# Fitting a nanobody to an acidic patch on a HIT domain protein

A surface that mixes carboxylates with hydrocarbon poses a chemical problem: a binder must cover the nonpolar groups without stripping water from charges that it cannot pair. This site, on a HIT domain-containing protein from the Terrabacteria group, was such a surface. It comprised an acidic helix, a strand running into an acidic loop, and the C-terminal tail.

Target sequence: MDCLFCKMIKGDVPCKKIYEDDLVIGILDLYPDSDGHTLIIPKEHYEDLTKIPNELLIHINDVVKEIMPTLMDKMKAKSFSTRVNYGESQAIKHYHMHLLPNYHMKPVTIKQDEAYDILKDVFKSN

Starting nanobody (VHH): QVQLVESGGGLVQAGDSLTLSCAASGRTSSLKAMGWFRQHPGKEREFVASIYLSAGITYYADSVKGRFTISRDDVKNMVYLQMNSLKPEDTAVYYCAAATRLRSARRPGNYDYWGQGTQVTVSS

The two are predicted to dock like this:
């Protein structure tokens, strides 16, 4: 498998993971479009929206509903957007959902490393 | 708060089947996952099976995969563990557990509520 996200999930490539359960990980985007820009990525490889099982889409939405209030609070956000790219705008062909606090409402004010320092333990498993 | 009550344990012979039940009561709308764990004598609790309640996705320990099935009845607030092809190594106290947060449903530390347990004994 030559997929960057699959390599990150296996631990072969480093990433800044802020969320994990049995089905998905949440990592910070390397080049954020907003403070705390997060990717929710299923551990199983599905190329895009047309391939991912509906049950996994339900789970991803459940994760977003659970973490969005705290993610917004920690990033001092008053709005929240999700985005799923398909086709040419999808750079990595492994389904992922973008979480974008204050997207297009405020400029990016912190680097990925700074967001990680704020978020790295917030959604930690026991 | 949530209360969990297991039932259905007992003594059976190797190769038999058994169904465990877990009745959930109280503020069950807050629950995100339910699971079964077991504890062999002198050992820590180990994962058996789990279900994410909204998505319906299930997980099984490798040692029970293909033999055990977790299921639920949302109307009765029940979770079941159907155990087929039982082996002596399945002998343990079985616990029902429930979680209010999405995290790994395979780790006992992620579960907020526990039942008292029901003994399953499989003789050869």
């Amino acid at each position: 498998m030559d997929c960057l996200f699959c390599k990150m999930i296996k631990g072969d490539v480093p990433c800044k993971k802020i969320y994990e359960d049995d089905l998905v990980i949440g990592i910070l985007d390397l080049y954020p479009d907003s403070d705390g820009h997060t990717l929710i990525i299923p551990k199983e490889h599905y190329e895009d929206l047309t391939k991912i099982p509906n049950e996994l889409l339900i789970h991803i939405n459940d994760v977003v509903k659970e973490i969005m209030p705290t993610l917004m609070d920690k990033m001092k956000a008053k709005s929240f957007s999700t985005r799923v790219n398909y086709g040419e705008s999808q750079a990595i062909k492994h389904y992922h959902m973008h979480l974008l606090p204050n997207y297009h409402m405020k400029p990016v004010t912190i680097k990925q490393d700074e967001a990680y320092d704020i978020l790295k333990d917030v959604f930690k498993s026991n | 708060q949530v209360q969990l009550v297991e039932s259905g344990g007992g003594l059976v012979q190797a190769g038999d089947s058994l169904t465990l039940s877990c009745a959930a009561s109280g503020r069950t709308s807050s629950l995100k996952a339910m699971g079964w764990f077991r504890q062999h004598p002198g050992k820590e609790r180990e994962f058996v099976a789990s279900i994410y309640l909204s998505a319906g996705i299930t997980y099984y320990a490798d040692s029970v995969k293909g033999r055990f099935t977790i299921s639920r009845d949302d109307v009765k607030n029940m979770v079941y563990l159907q155990m087929n092809s039982l082996k002596p190594e399945d002998t343990a106290v079985y616990y029902c557990a429930a979680a209010t947060r999405l995290r790994s449903a395979r780790r006992p530390g992620n579960y907020d509520y526990w039942g008292q347990g029901t003994q399953v004994t499989v003789s050869s």

All structures and binding effects described here were predicted by computation, and none was measured. Residues are numbered sequentially along each chain, without an antibody numbering scheme. A script chose the substitutions, always in the binder, and each trial was built on and compared with the running best.

At the start, the binder's CDR2 lay against the target's helix and acidic loop. CDR3 touched both of these and also reached the strand and tail.

## Contacts with the helix and tail

Trial 1 made Ala55→Gln/Ile57→Leu/Arg103→Lys. Ala55 had rested against target Ile58 and His59, and Ile57 against target Leu23 and Glu55. Arg103 had lain on target Tyr19 and Phe123, hydrogen-bonded to the latter's backbone and formed a salt bridge with target Glu66. The combination was expected to hurt binding severely and was dropped. No reliable pose emerged, so the cause could not be traced, though glutamine may have needed more room than alanine.

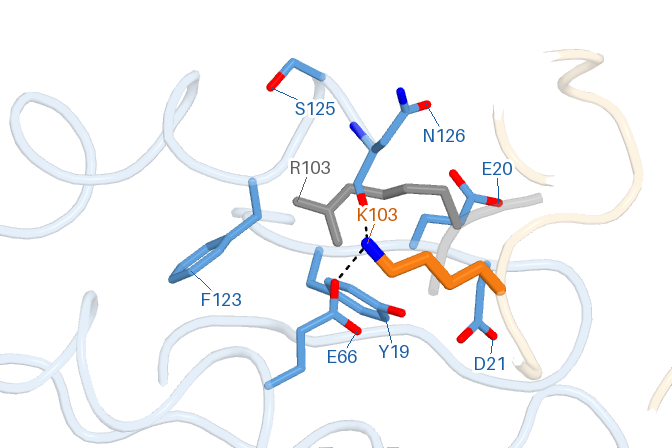
Binder Arg103→Lys near target Tyr19, Glu66 and Phe123, with the old side chain gray, the new one orange and target residues blue. Dashes in these pictures mark polar contacts in a single prediction; the description keeps to bonds found in a majority of the models.

Trial 2 tried Ala55→Thr/Ala99→Pro/Asn110→Ser. Ala55 had touched the target helix, Ala99 had no lasting contact, and Asn110 had hydrogen-bonded to the backbone of target Asn126. This set was also expected to hurt badly and was discarded. The binder could not be placed with confidence. A branched side chain beside the helix, a proline constraining CDR3 or a shorter reach to the tail could each have contributed.

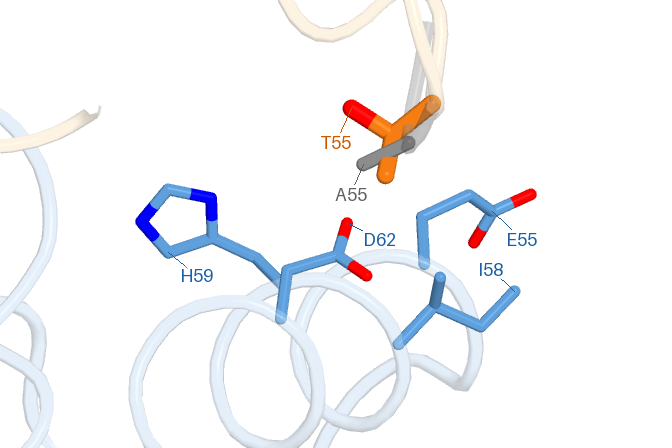
Binder Ala55→Thr beside target Ile58, His59 and Asp62.

Trial 3 introduced Arg101→Thr/Arg103→Tyr/Gly109→Tyr. Arg101 had grazed target Glu66, Lys124 and Asn126, Gly109 had brushed that same asparagine, and Arg103 had paired with target Glu66. Little change in binding was expected, and the starting design stayed. Tyr103 lay against target Tyr19 and Phe123 through Ser125, but the salt bridge disappeared, as did binder Leu102's backbone hydrogen bonds to target Tyr19 and Glu66. Broader packing may have offset those losses in this combination.

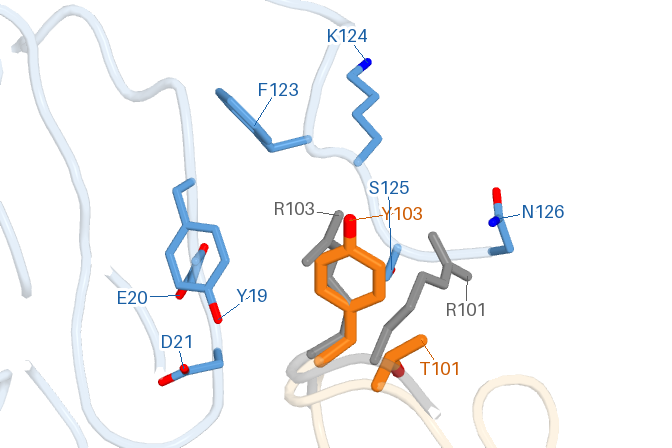
Binder Arg103→Tyr/Arg101→Thr with target Tyr19 and Phe123 through Asn126.

Trial 4 made only Ile57→Val, shortening the side chain that met target Leu23 and Glu55. It was expected neither to help nor to hurt, and was not kept. Valine reached both partners, while binder Asn110 gained contact with target Ser125. Isoleucine's extra carbon therefore seemed dispensable.

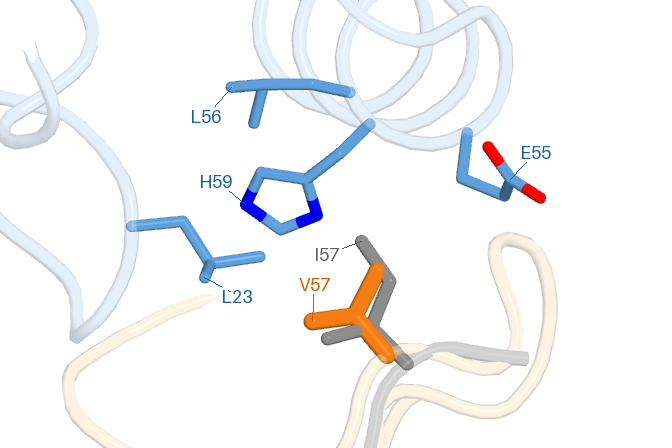
Binder Ile57→Val among target Leu23, Glu55, Leu56 and His59.

Trial 5 combined Ala55→Ser/Arg103→Gly/Pro108→Glu. Ala55 had sat on the target helix and Arg103 had linked helix, strand and tail, whereas Pro108 had no regular partner. Predicted binding stayed about level, so the running best stood. Ser55 preserved alanine's contacts, but Gly103 only skimmed the target. Hydrogen bonds from binder Tyr52 to target Asp22 and from binder Leu102 to target Tyr19 also vanished. The contacts did not explain why these losses cost so little.

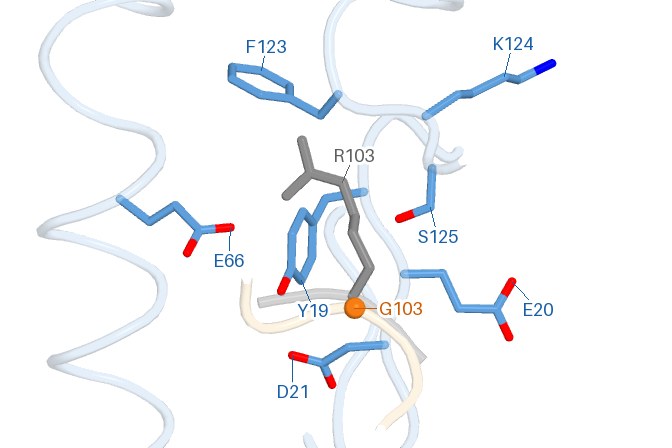
Binder Arg103→Gly near target Tyr19, Glu66 and Phe123.

## The acidic loop and the periphery

Trial 6 made Ser29→Phe at a CDR1 position with no stable target contact. No real effect on binding was expected, and the variant was set aside. Phenylalanine found no partner either, which probably accounted for the result.

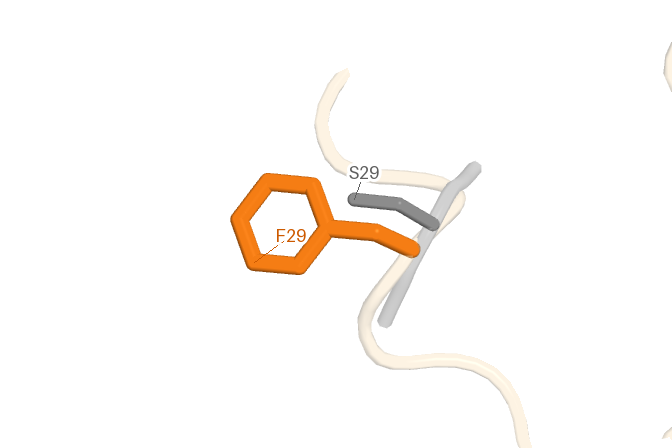
Binder Ser29→Phe, with no target residue near enough to be drawn.

Trial 7 paired Tyr52→Phe/Arg101→Leu. Tyr52 had hydrogen-bonded to target Asp22 and leaned on target Leu23 and His59, while Arg101 had made only glancing contacts. The pair was expected to leave binding much as it was, and was not adopted. Phe52 lay against all three of tyrosine's partners, and Leu101 met target Glu66. The ring appeared to matter more than its hydroxyl, although the leucine could have masked a loss.

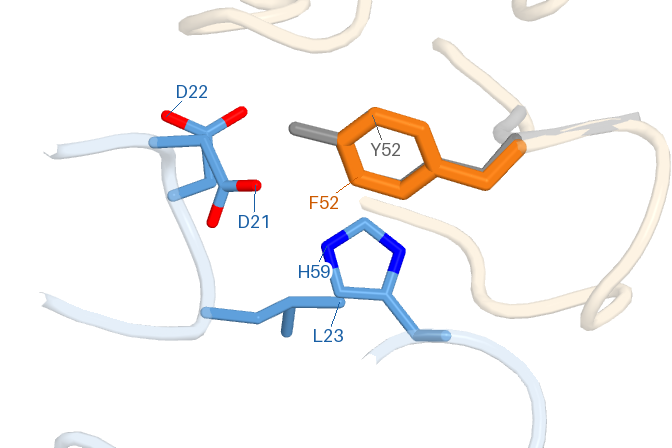
Binder Tyr52→Phe beside target Asp22, Leu23 and His59.

Trial 8 made Met34→Ser/Ala105→Arg/Pro108→Ala. Of the old residues, only Ala105 had consistently engaged the target, through a backbone hydrogen bond to its Asp22. Together the substitutions were expected to help, and all three entered the running best. Arg105 kept that bond, Ser34 and Ala108 gained no partners, and the hydrogen bonds from binder Tyr52 to target Asp22 and binder Leu102 to target Tyr19 were lost. The contacts thus offered no explanation. Positive charge near an acidic loop, or altered loop support, might have been responsible, but no substitution was isolated.

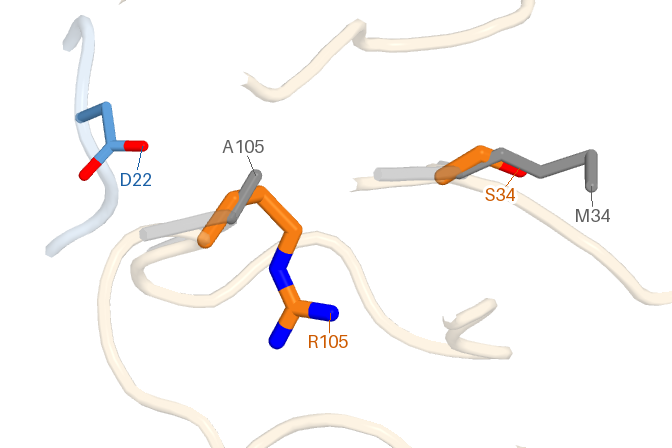
Binder Ala105→Arg/Met34→Ser with target Asp22.

## The helix face and its neighbors

Trial 9 tried Ile57→His/Leu102→Tyr. In the new running best, Ile57 had touched target Leu23, Glu55 and Leu56. Leu102 had nestled among target His59, Asp62, Val63 and Glu66, its backbone hydrogen-bonded to that glutamate. Expected to hurt greatly, the pair was rejected. No dependable complex was modelled. Either polar ring might have fitted poorly where an aliphatic side chain had been.

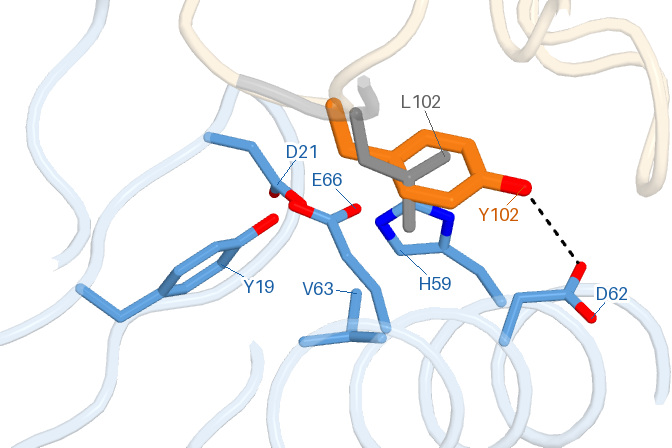
Binder Leu102→Tyr near target His59, Asp62, Val63 and Glu66.

Trial 10 made Ser50→Gly/Leu102→Phe. Ser50 had just reached target Asp22, and Leu102 had occupied the helix face. These substitutions were expected to hurt and were not retained. Phe102 kept leucine's partners, Gly50 lost touch with the target, and binder Tyr52 regained its hydrogen bond to target Asp22. However, binder Arg106 lost its salt bridge to that aspartate, and binder Asn110 its bond to the tail. The larger ring may have displaced CDR3, though the glycine could also have mattered.

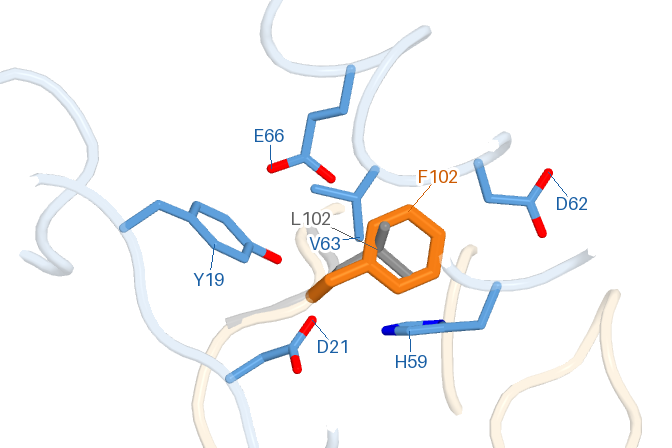
Binder Leu102→Phe among target His59, Asp62, Val63 and Glu66.

Trial 11 made the single substitution Tyr59→Arg. This tyrosine had originally rested on target Asp22 and Leu23 but had no persistent contact in the running best. The arginine was expected to help and was carried forward. It only brushed those two residues, and binder Arg106 lost its salt bridge with target Asp22. A plausible reason for the gain was longer-range attraction to the acidic surface, which needs no fixed ion pair.

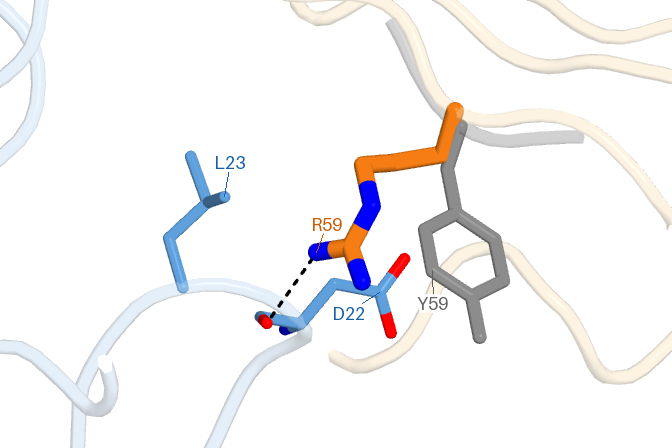
Binder Tyr59→Arg beside target Asp22 and Leu23.

Trial 12 made Arg103→Tyr by itself. The arginine had covered target Tyr19 and Phe123 while bonding to target Glu66 and the Phe123 backbone. Replacing it was expected to hurt, so it remained. Tyrosine spread onto target Lys124 and Ser125, and binder Gly109 gained a backbone hydrogen bond to target Asn126, but both of arginine's polar links were gone. Their value apparently depended on context, since tyrosine and glycine had been tolerated alongside other substitutions in the starting design.

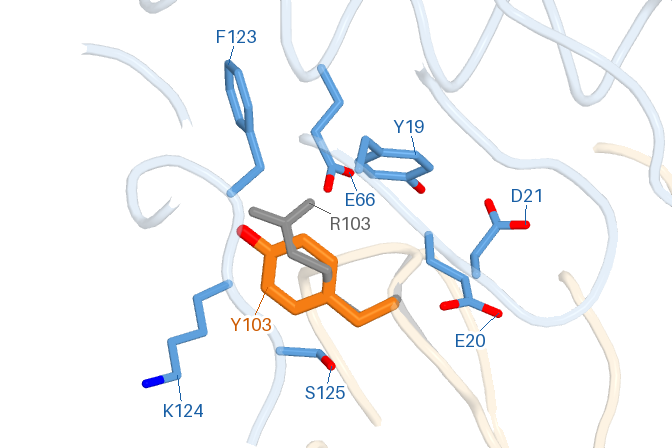
Binder Arg103→Tyr with target Tyr19, Glu66 and Phe123 through Ser125.

## The junction of loop and helix, and outlying positions

Trial 13 combined Tyr52→Ser/Leu102→Pro/Arg107→Ser. Tyr52 had spanned target Asp22, Leu23 and His59, bonding to the aspartate's backbone. Leu102 had held the helix face, and Arg107 had hydrogen-bonded to the backbone of target Asn126. The trio was expected to hurt severely and went no further. No trustworthy pose was found. Serine lacks the reach of either residue it replaced, and proline has no backbone NH to donate, so several contacts may have failed together.

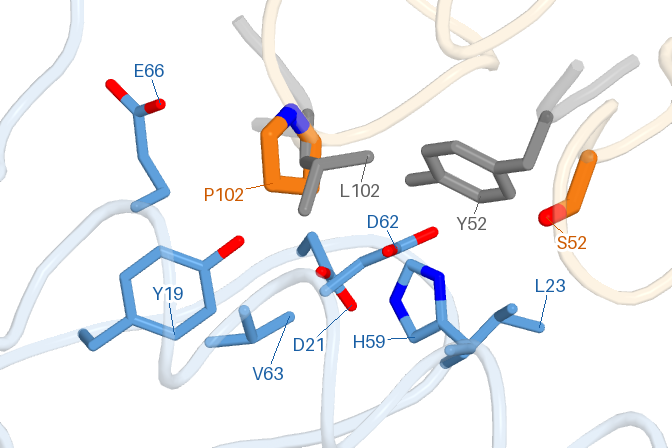
Binder Leu102→Pro/Tyr52→Ser near target Leu23, His59, Val63 and Glu66.

Trial 14 made Ser29→Phe/Thr58→Ser, at two binder positions without sustained target contact. The pair was expected to help and joined the running best. Neither new residue engaged the target, leaving the gain unexplained by contacts. Ser29→Phe alone had been neutral in trial 6, which hinted at a role for Ser58 or the combination, but the background had also changed since then.

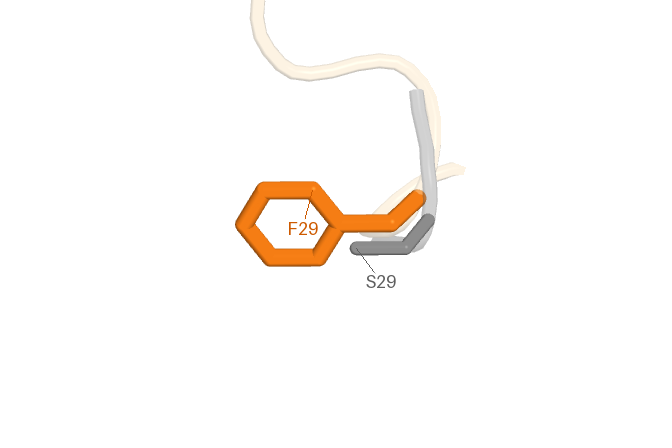
Binder Ser29→Phe, with no target residue within drawing distance.

Trial 15 introduced Tyr52→Gly/Ser54→Tyr/Arg105→Trp. Tyr52 had covered target Asp21 through Leu23 and His59, Ser54 had hydrogen-bonded to target Asp62, and Arg105's backbone had bonded to target Asp22. This was expected to hurt a great deal, and the running best was unchanged. The binder's placement became uncertain. Removing one ring, adding two bulky ones elsewhere and giving up a positive charge were all possible causes.

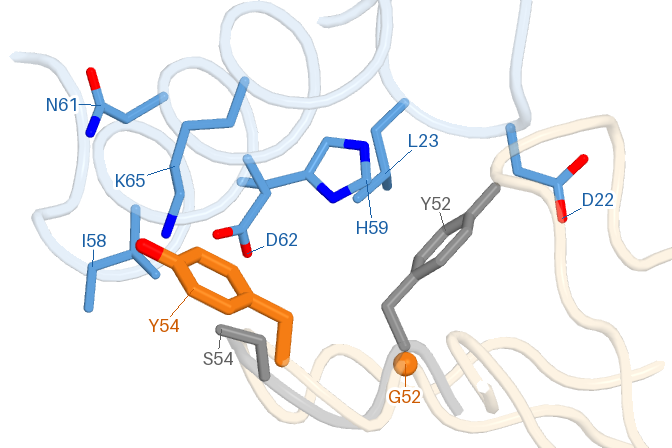
Binder Tyr52→Gly/Ser54→Tyr, overlaid on the earlier design's pose, near target Asp22, Leu23, His59 and Asp62.

Trial 16 tried Tyr52→Glu/Leu102→Thr, replacing the ring between the target's loop and helix and the leucine on the helix face. The variant was expected to hurt binding heavily and was discarded. Glu52 hydrogen-bonded to target His59 but left the loop and sat close to the like charge of target Asp62. Thr102 added a hydrogen bond to target Glu66 but lost target His59 and Val63. Binder Arg59 gained a salt bridge to target Asp22, while binder Ser54 and Ser104 lost their hydrogen bonds. Repulsion and reduced packing probably outweighed the new polar contacts.

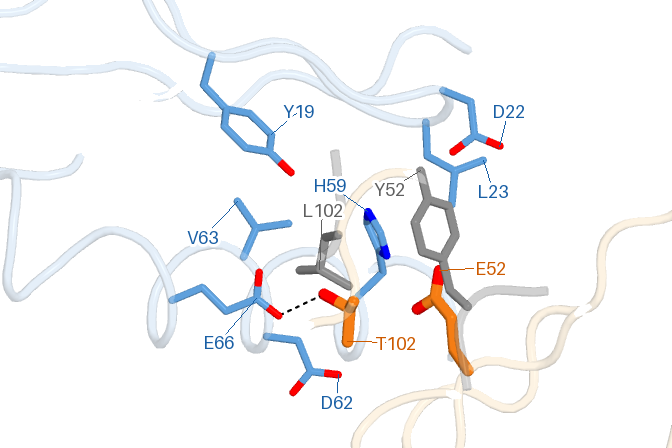
Binder Leu102→Thr/Tyr52→Glu among target Asp22, His59, Asp62, Val63 and Glu66.

Trial 17 made Leu102→Met alone, where leucine had contacted target His59, Asp62, Val63 and Glu66. Methionine was expected to hurt, and leucine stayed. The backbone hydrogen bond and most packing survived, but contact with target Val63 did not. Since the phenylalanine variant had kept that contact and still fared worse, leucine's compact, branched shape seemed to matter beyond hydrophobicity alone.

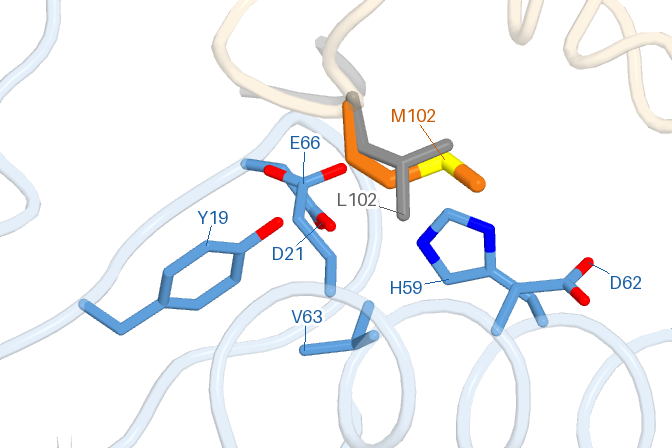
Binder Leu102→Met beside target His59, Asp62, Val63 and Glu66.

## The whole interface

The best design overall came from trial 14 and was predicted to bind far better than the start. It carried Ser29→Phe/Met34→Ser/Thr58→Ser/Tyr59→Arg/Ala105→Arg/Pro108→Ala.

Final sequence: QVQLVESGGGLVQAGDSLTLSCAASGRTFSLKASGWFRQHPGKEREFVASIYLSAGISRYADSVKGRFTISRDDVKNMVYLQMNSLKPEDTAVYYCAAATRLRSRRRAGNYDYWGQGTQVTVSS

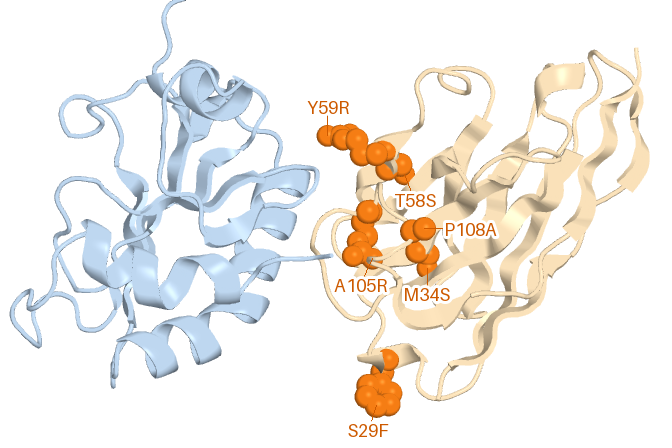
The final complex, with the target pale blue, the binder pale orange and side chains that differ from the start as orange spheres.

The predictions favored leucine at binder position 102, against the target helix, and an aromatic ring at 52, between helix and acidic loop. Nearby, they accepted small residues at 55 and isoleucine or valine at 57. Arginine was preferred to tyrosine at 103 when compared directly, although some combinations tolerated its loss.

Hydrogen bonds completed the modelled interface: binder Ser54 to target Asp62, binder Ser104 and the Arg105 backbone to target Asp22, and binder Arg107 and Asn110 to the backbone of target Asn126. Two of the three gains added arginine near the acidic loop, though only Tyr59→Arg was isolated.

The predictions disfavored every variant that replaced binder Leu102 or removed the ring at 52, including one that put a carboxylate beside target Asp62, although most of that evidence came from combined substitutions. They favored preserving the closely fitted nonpolar center and placing positive charge at its edge.